User: The target is the DUF3828 domain-containing protein from Escherichia, possibly just one domain of it.
Target sequence: MQKEQPEAFVAELFEHIADYSWPWTWVVSDSYRQAVNAFYKTTFKTANNPDEDMQIERQFIYDNPICFGEESLFSRVDEIRVLEKTTDSARIHVRFTLTNGNNEEQELILQRREGKWEIADFIRPNSGSLLKQIEAKTAAR
Starting binder sequence, a 92-residue minibinder: MSQKEKNEEKLEKYEKQLDELGKKFGITPGTVNFDDPNKVLVAIVFFYFQLKRVVRLARKTEDEKAQTEIVKQAEKISKKLEELEEKYDAQQ

Backbone model:
């Protein structure tokens, strides 16, 4: 998995998501994964709702940040565009199509650690940083 | 057998697979740990929830052609879970 260019890493990521060979947990930063773990532990520590399975399914957007959509699945990537790039960081805009034909987009915040690219955050057009949203939800519980 | 009936048969298979995996690995929302050092186990947990989500989506989809495409994705995940389970068992 050692791509020199961050856009090449993103292209490889979407190929592996399309064939279900990579879980997102293998390609995100430790801090992002820890934030998701904390959210899960906090959510179920305080959950009193008998419909926990439904709540989990509705909250899976945070568990599947790369190809989000409760009512549809990833179909194909349409655009990978580098917005900013340094030797060990990048900001990349992606646009993709879901199985229902809808188009979605977001920005991936990338960092390089120990020679490997990983995703530190996901920036959505209308709601911003997914990491900040996860942390805010965890704090509110 | 109609395509709708074939899809239903496959969805029942996936739901049974999910039940068996849930019991075998103790998968509940409260036991999820994406930082577990066993990367195969982490992948199993992730794809378990992915299959559960895809099966739910297929069950909500009334259009036969759309449902068939969703079931095709579910089959890919189901096979990945079988592969990962074999890998996990070989490590024990």
């Amino acid at each position: 998995m050692q791509k020199e260019q961050p856009e090449a890493f993103v292209a490889e990521l979407f190929e592996h998501i399309a064939d279900y060979s990579w879980p997102w947990t293998w390609v995100v930063s430790d801090s992002y994964r820890q934030a998701v773990n904390a959210f899960y532990k906090t959510t179920f520590k305080t959950a009193n709702n008998p419909d926990e399975d439904m709540q989990i399914e509705r909250q899976f957007i945070y568990d599947n940040p790369i190809c989000f959509g409760e009512e549809s699945l990833f179909s194909r990537v349409d655009e990978i565009r580098v917005l900013e790039k340094t030797t060990d960081s990048a900001r990349i805009h992606v646009r993709f199509t879901l199985t229902n034909g809808n188009n979605e987009e977001q920005e991936l915040i990338l960092q390089r650690r120990e020679g490997k690219w990983e995703i530190a955050d996901f920036i959505r057009p209308n709601s911003g940083s997914l990491l900040k949203q996860i942390e805010a939800k965890t704090a509110a519980r | 057998m109609s395509q709708k009936e074939k899809n239903e048969e496959k969805l029942e298979k996936y739901e049974k697979q999910l039940d068996e995996l849930g019991k075998k690995f103790g998968i509940t929302p409260g036991t999820v740990n994406f930082d577990d050092p066993n990367k195969v186990l982490v992948a199993i947990v992730f794809f378990y929830f992915q299959l559960k989500r895809v099966v739910r989506l297929a069950r909500k989809t009334e259009d036969e052609k759309a449902q068939t495409e969703i079931v095709k994705q579910a089959e890919k995940i189901s096979k990945k879970l079988e592969e990962l389970e074999e890998k996990y068992d070989a490590q024990q």
Every structure and every binding outcome we discuss is computed, not measured. The first mutant is K80R. K80 is on the binder's helix 3 and rests against S21, in a loop of the target. True or false: compared with the working design, K80R changes predicted binding very little.

Expert: False; predicted binding improves. R80 stays against S21 and its side chain adds a hydrogen bond to the backbone of the target's Y20. Arginine keeps lysine's positive charge but offers more hydrogen-bonding groups, which may be the advantage. Two contacts with the target's F60, from the binder's F49 and R53, disappear, so the gain isn't free. K80R is carried forward.

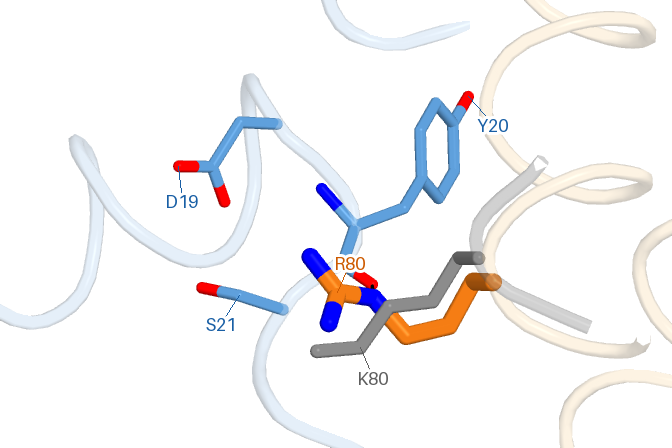
K80R in close-up, with the old side chain gray, the new one orange, and target residues Y20 and S21 blue. Only one of the repeated predictions is pictured each time, with dashes for its possible hydrogen bonds; the text follows the consensus of the predictions, so the two can differ.

User: Next is Q73R, also on helix 3. In the working design, Q73 hydrogen-bonds to the target's Y20 and to the backbone of F74, and it lies against Y20 and L73. Does Q73R sacrifice predicted binding strength?

Expert: No, strength is predicted to be preserved, so the working design stays as it is. R73 loses the hydrogen bond to Y20 but keeps the one to the F74 backbone, along with its contacts to Y20 and L73. A plausible reading is that another long, polar side chain can do most of glutamine's work here.

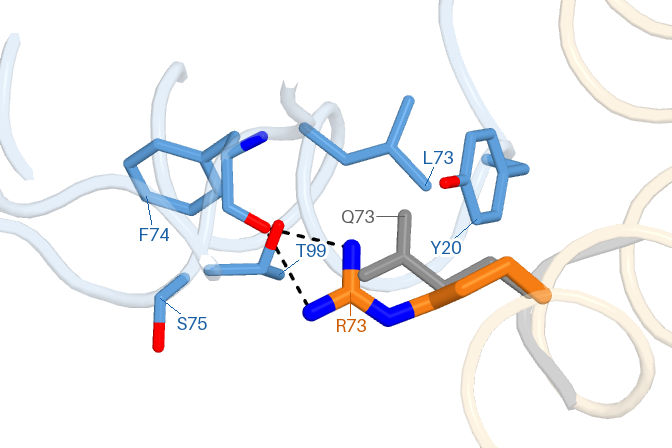
Close-up of Q73R beside target residues Y20, L73 and F74.

User: Now a double mutant, F34Q with F47L. F34 sits in a binder loop against T25, R33, V36 and Y40, and its backbone hydrogen-bonds to N37. F47, on helix 2, covers Y20, W22 and P23. Would ordering this pair give me a better binder than I have now?

Expert: No, a worse binder is predicted, and neither mutation is kept. Q34 touches only T25 and R33 and loses the backbone bond to N37, while L47 keeps only Y20. Both mutations remove an aromatic ring from a largely nonpolar surface, which probably hurts, but the pair can't show which loss matters more.

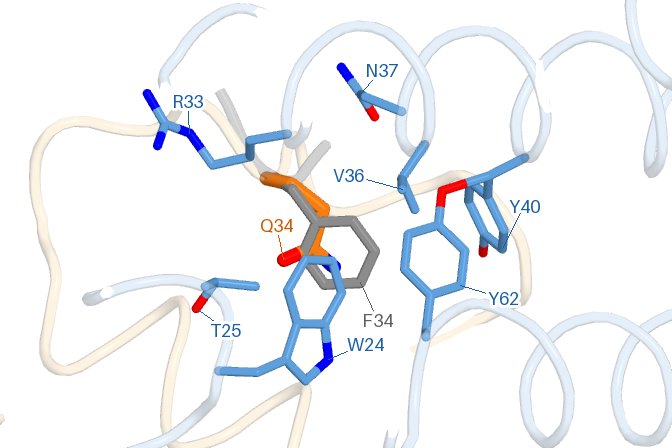
Close-up of F34Q beside target residues T25, R33, V36, N37 and Y40.

User: What about N33G with F49L? N33 is in the loop and hydrogen-bonds to the target's N37. F49 is on helix 2 and leans on the target's R58. What is the expected binding outcome?

Expert: Probably diminished binding, so both mutations are dropped. G33 has almost no contact with N37, and L49 makes only marginal contact with R58 and D63. Nearby, F34 loses its contact with the target's R33, and D35 loses its salt bridge to that same arginine. Glycine has no side chain to replace asparagine's hydrogen bond, a likely part of the cost, though F49L may contribute as well.

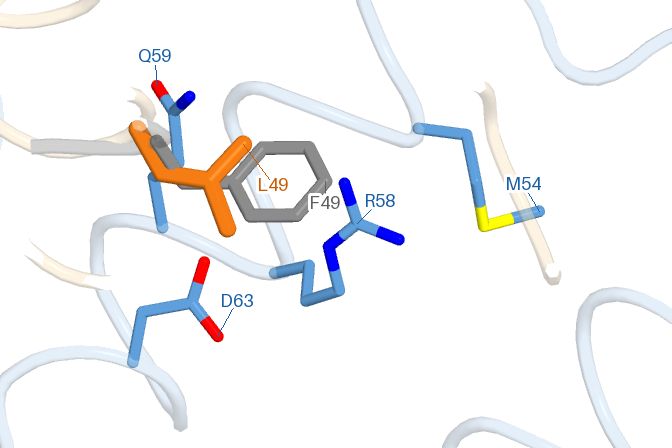
Close-up of F49L beside target residues R58 and D63.

User: D35 itself is next. It is in the binder's loop and forms that salt bridge with the target's R33. Rate D35E as positive, negative or null for predicted affinity.

Expert: Null, most likely; the working design doesn't change. E35 gives up the salt bridge and rests against Q34 and N37 instead. The charge is the same but the side chain is longer, and the new contacts may make up for the lost one.

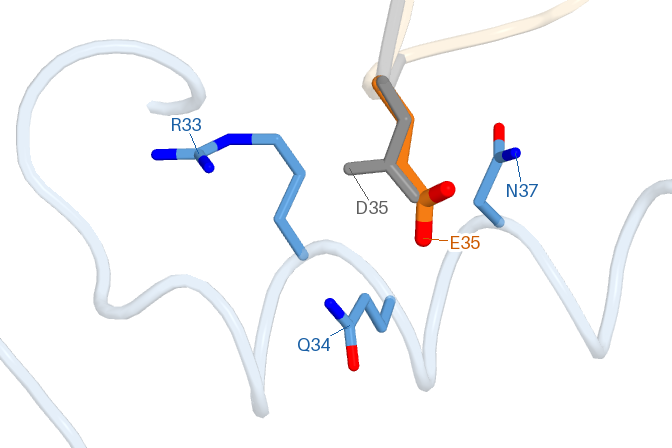
Close-up of D35E beside target residues R33, Q34 and N37.

User: Take F49S with I77M. F49 still leans on R58, and I77, on helix 3, sits against Y20. True or false: compared with the working design, this mutant changes predicted binding very little.

Expert: False; predicted binding deteriorates, and the mutant is set aside. S49 now touches Y62 rather than R58, while M77 keeps the contact with Y20. Q73 also loses its hydrogen bond to the F74 backbone. Serine is much smaller than phenylalanine and probably fills the site poorly, but a contribution from I77M can't be excluded.

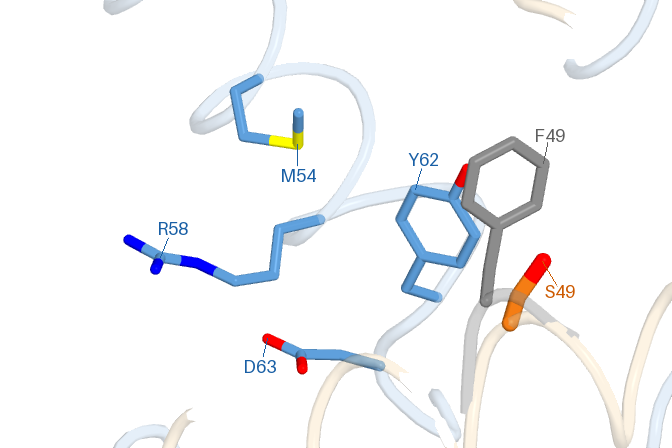
Close-up of F49S beside target residues R58 and Y62.

User: Next, A43K with L57M, both on helix 2. A43 sits against W26, and L57 against E71, S72 and L73. Does the pair sacrifice predicted binding strength?

Expert: Yes, a large share of it is predicted to be lost, so neither mutation is kept. K43 reaches both P23 and W26, and M57 holds all three of leucine's contacts. Around them, however, F47 loses P23, and Q73 loses both its contact with Y20 and its hydrogen bond to the F74 backbone. A long, charged lysine in place of a small alanine may disturb this packing, though the mutant doesn't separate it from L57M.

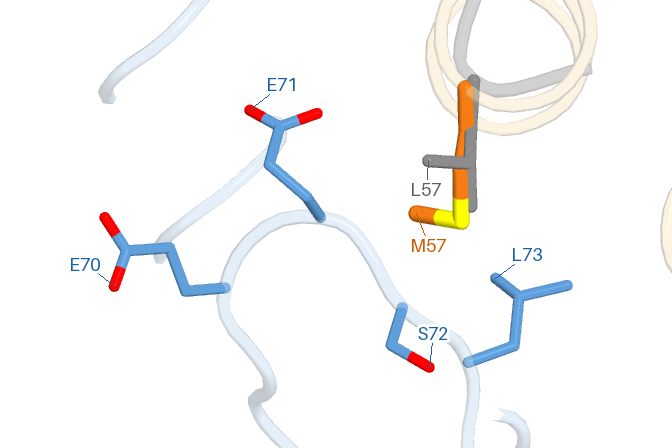
Close-up of L57M beside target residues E71, S72 and L73.

User: L57M again, now with F46V. F46 is on helix 2 against P23 and W24, and L57 has the contacts you just described. Would ordering this pair give me a better binder than I have now?

Expert: Yes, a much better binder is predicted, and both mutations are carried forward. V46 still meets P23 and W24, and M57 still meets E71, S72 and L73. The binder as a whole shifts on the target: R53 gains a hydrogen bond to the I56 backbone and contact with F60, while K60 loses its salt bridge to E71. A smaller side chain at 46 may allow a better fit, but the contacts don't fully explain so large a gain, and the two mutations can't be credited separately.

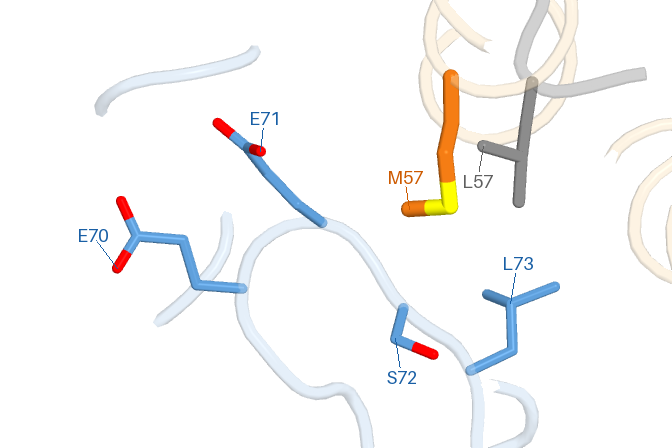
Close-up of L57M, here paired with F46V, beside target residues E71, S72 and L73.

User: On that new working design, consider F34R with Q73L. F34 now touches W24, T25, R33, V36, N37 and Y40, and its backbone still bonds to N37. Q73 hydrogen-bonds to Y20 and rests on L73. What is the expected binding outcome?

Expert: Probably much diminished binding, so the working design stands. R34 keeps the backbone bond to N37, but its only remaining packing contact is Y40. L73 of the binder still touches the target's L73 but has lost the bond to Y20. Arginine can't offer phenylalanine's nonpolar ring, a likely cause, although Q73L may share the blame.

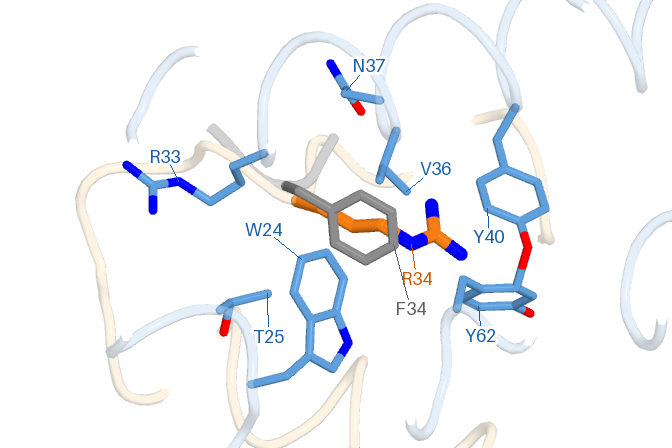
Close-up of F34R beside target residues W24, R33, V36, N37 and Y40.

User: F47W with R80L, then. F47 covers Y20, W22 and P23. R80 touches Y20 and S21, and its side chain hydrogen-bonds to the backbone of both. Rate the pair as positive, negative or null for predicted affinity.

Expert: Negative, most likely; both mutations are left out. W47 touches the same three residues as phenylalanine did, whereas L80 keeps only Y20. Leucine's side chain can't form hydrogen bonds, so losing those at 80 is a reasonable suspect, but the larger ring at 47 isn't cleared.

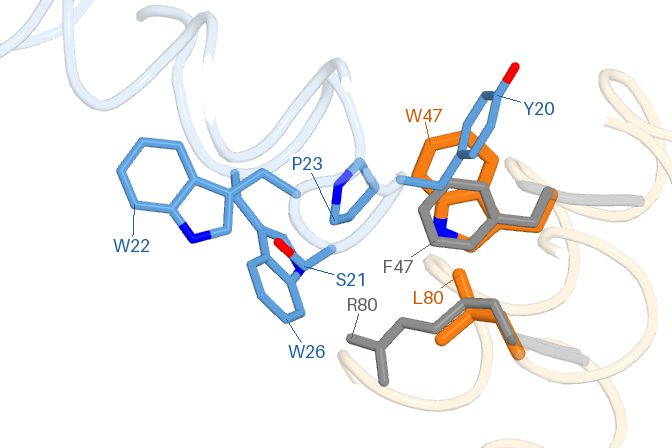
Close-up of F47W and R80L beside target residues Y20, S21, W22 and P23.

User: R56M with Q73L. R56, on helix 2, forms salt bridges with D53 and E57, and Q73 still bonds to Y20. True or false: compared with the working design, this mutant changes predicted binding very little.

Expert: False; predicted binding deteriorates, and the mutant is not adopted. M56 makes only slight contact with the target's M54, and the leucine at 73 keeps only L73. R53 exchanges its hydrogen bond to the I56 backbone for bonds to the backbones of G69 and E70. Uncharged methionine can't pair with D53 and E57, which probably costs something, but Q73L is a second possible cause.

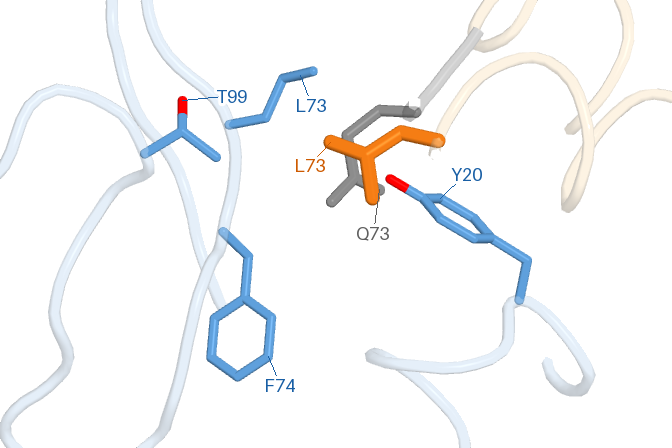
Close-up of Q73L beside target residues Y20 and L73.

User: M57R on its own. M57 sits against E71, S72 and L73. Does it sacrifice predicted binding strength?

Expert: No, strength is predicted to be preserved, with nothing gained that would change the working design. R57 lies against E70 and E71, and its side chain hydrogen-bonds to the backbones of G69, E70 and S72. A positive charge suits those two glutamates, which may offset the lost contact with L73.

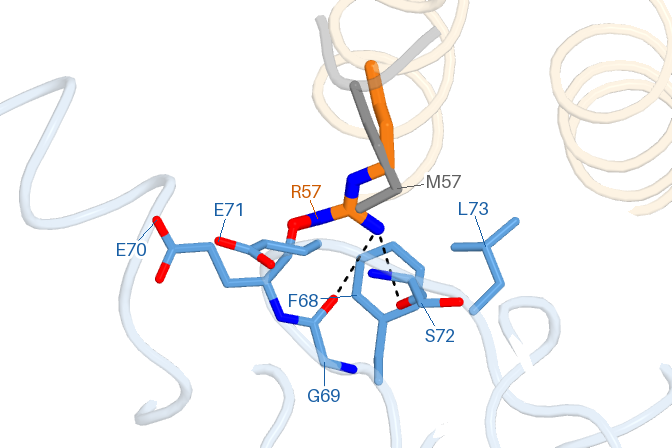
Close-up of M57R beside target residues G69, E70, E71, S72 and L73.

User: Back to position 46, with V46Y alone. V46 touches P23 and W24. Would ordering it give me a better binder than I have now?

Expert: No, a worse binder is predicted, so V46 remains. Y46 touches the same two residues, and the loop and K39 even gain contacts, including backbone hydrogen bonds from P29 to Y40 and from K39 to W26. R53, however, loses its hydrogen bond to the I56 backbone. Tyrosine's bulk may fit less well here, though the contacts give only a weak hint of that.

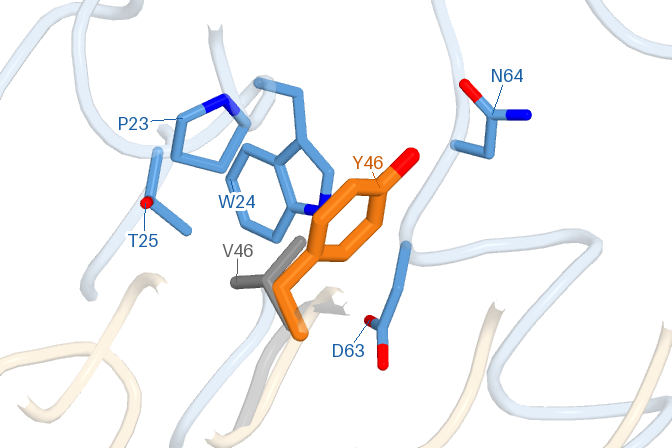
Close-up of V46Y beside target residues P23 and W24.

User: T28W with K52N. T28, in the loop, makes only slight contact with A47 and E52. K52, on helix 2, forms a salt bridge with D53. What is the expected binding outcome?

Expert: Probably unchanged binding, and the working design is kept. W28 gains a firmer contact with A47, while N52 trades the salt bridge for contact with M54. R56 also loses its salt bridge to E57. The tryptophan's larger surface may compensate for the weaker charge pairing, but the pair can't prove it.

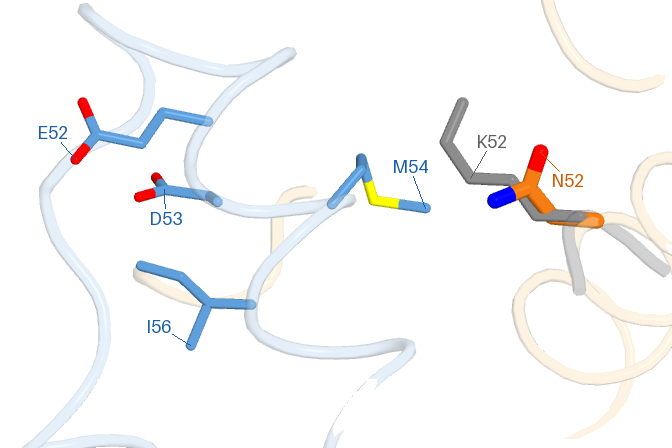
Close-up of K52N beside target residues D53 and M54.

User: F34R returns, this time with R53K. F34 has the same broad set of contacts as before. R53, on helix 2, forms a salt bridge with D63, hydrogen-bonds to Y40 and to the I56 backbone, and rests on I56 and F60. Rate the pair for predicted affinity.

Expert: Negative, most likely; neither mutation is accepted. R34 keeps W24, T25, Y40 and the backbone bond to N37, but loses R33 and V36. K53 abandons all of R53's contacts for the G69 backbone and E70. Lysine has fewer hydrogen-bonding groups than arginine and may not replace it, while F34R has now appeared in two weaker mutants, each time with a partner.

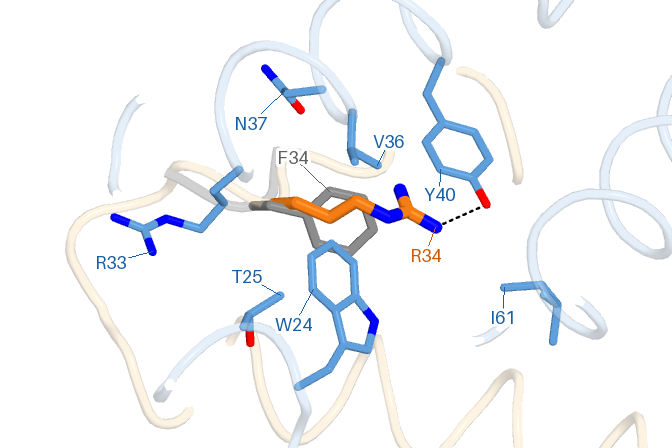
Close-up of F34R beside target residues W24, T25, R33, V36, N37 and Y40.

User: Finally for position 73, Q73M alone. Q73 hydrogen-bonds to Y20 and touches L73. True or false: compared with the working design, it changes predicted binding very little.

Expert: False; predicted binding deteriorates, and Q73 stays. M73 keeps L73 but loses the bond to Y20, and R53 loses its contacts with F60 and the I56 backbone. Methionine's nonpolar side chain can't replace glutamine's hydrogen bond, the likeliest reason. That also fits Q73R, where a polar replacement was tolerated.

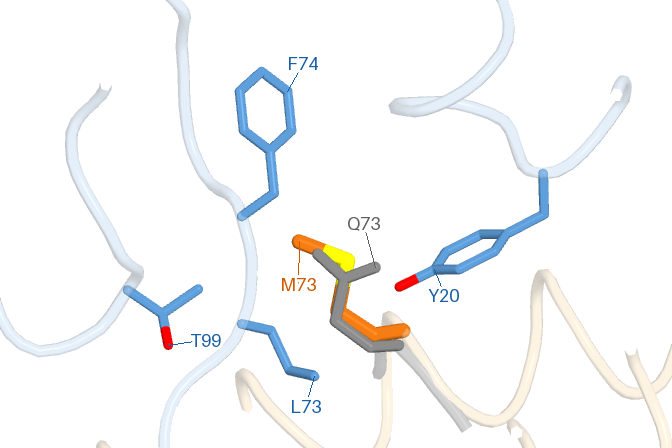
Close-up of Q73M beside target residues Y20 and L73.

User: Which design is best overall?

Expert: The one carrying K80R, F46V and L57M, predicted to bind far better than the starting design.
Final binder sequence: MSQKEKNEEKLEKYEKQLDELGKKFGITPGTVNFDDPNKVLVAIVVFYFQLKRVVRMARKTEDEKAQTEIVKQAEKISKRLEELEEKYDAQQ

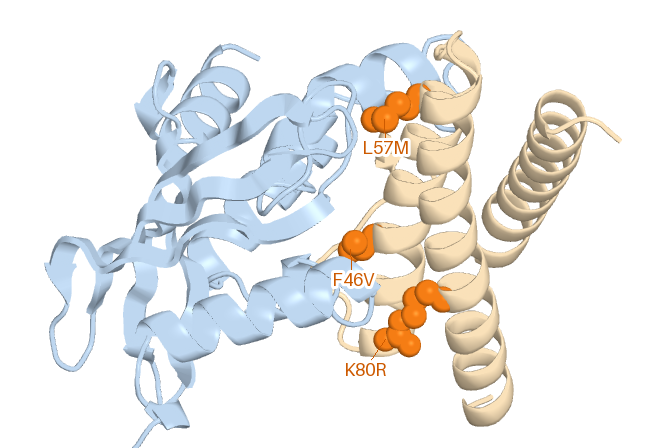
The whole final complex, with the target pale blue, the binder pale orange and the side chains that differ from the start shown as orange spheres.

User: So what does this target want from a binder?

Expert: The predictions favor an aromatic residue in the loop and on one face of helix 2, with polar and charged residues around them. F34 sits among W24, V36 and Y40, and every mutant that replaces it with a polar or charged residue scores worse. F47 covers Y20, W22 and P23, and F49 lies near I56; their replacements also fare worse. All of these changes came with partners, so the case for each phenylalanine is strong but not isolated.

At 46, against P23 and W24, the predictions favor compact valine: tyrosine alone is worse, and phenylalanine was there before the large gain. Position 57 is more flexible, since methionine and arginine are predicted to be equivalent beside E71 and S72.

On helix 3, position 73 favors a side chain that can hydrogen-bond near Y20 and F74, so glutamine or arginine rather than methionine, and probably not leucine. Position 80 favors arginine, which reaches the backbone of Y20 and S21.

The target's acidic D53, E57 and D63 suit R56 and R53, though the losses there also came in pairs. Not every salt bridge appears essential: D35E loses one at no predicted cost, and so does K52N when paired with T28W.

What the predictions advise against is polar substitution at 34, shrinking 49, bulk at 46 and nonpolar side chains at 73. Lysine at 43 is also suspect, having been seen only in a much weaker pair.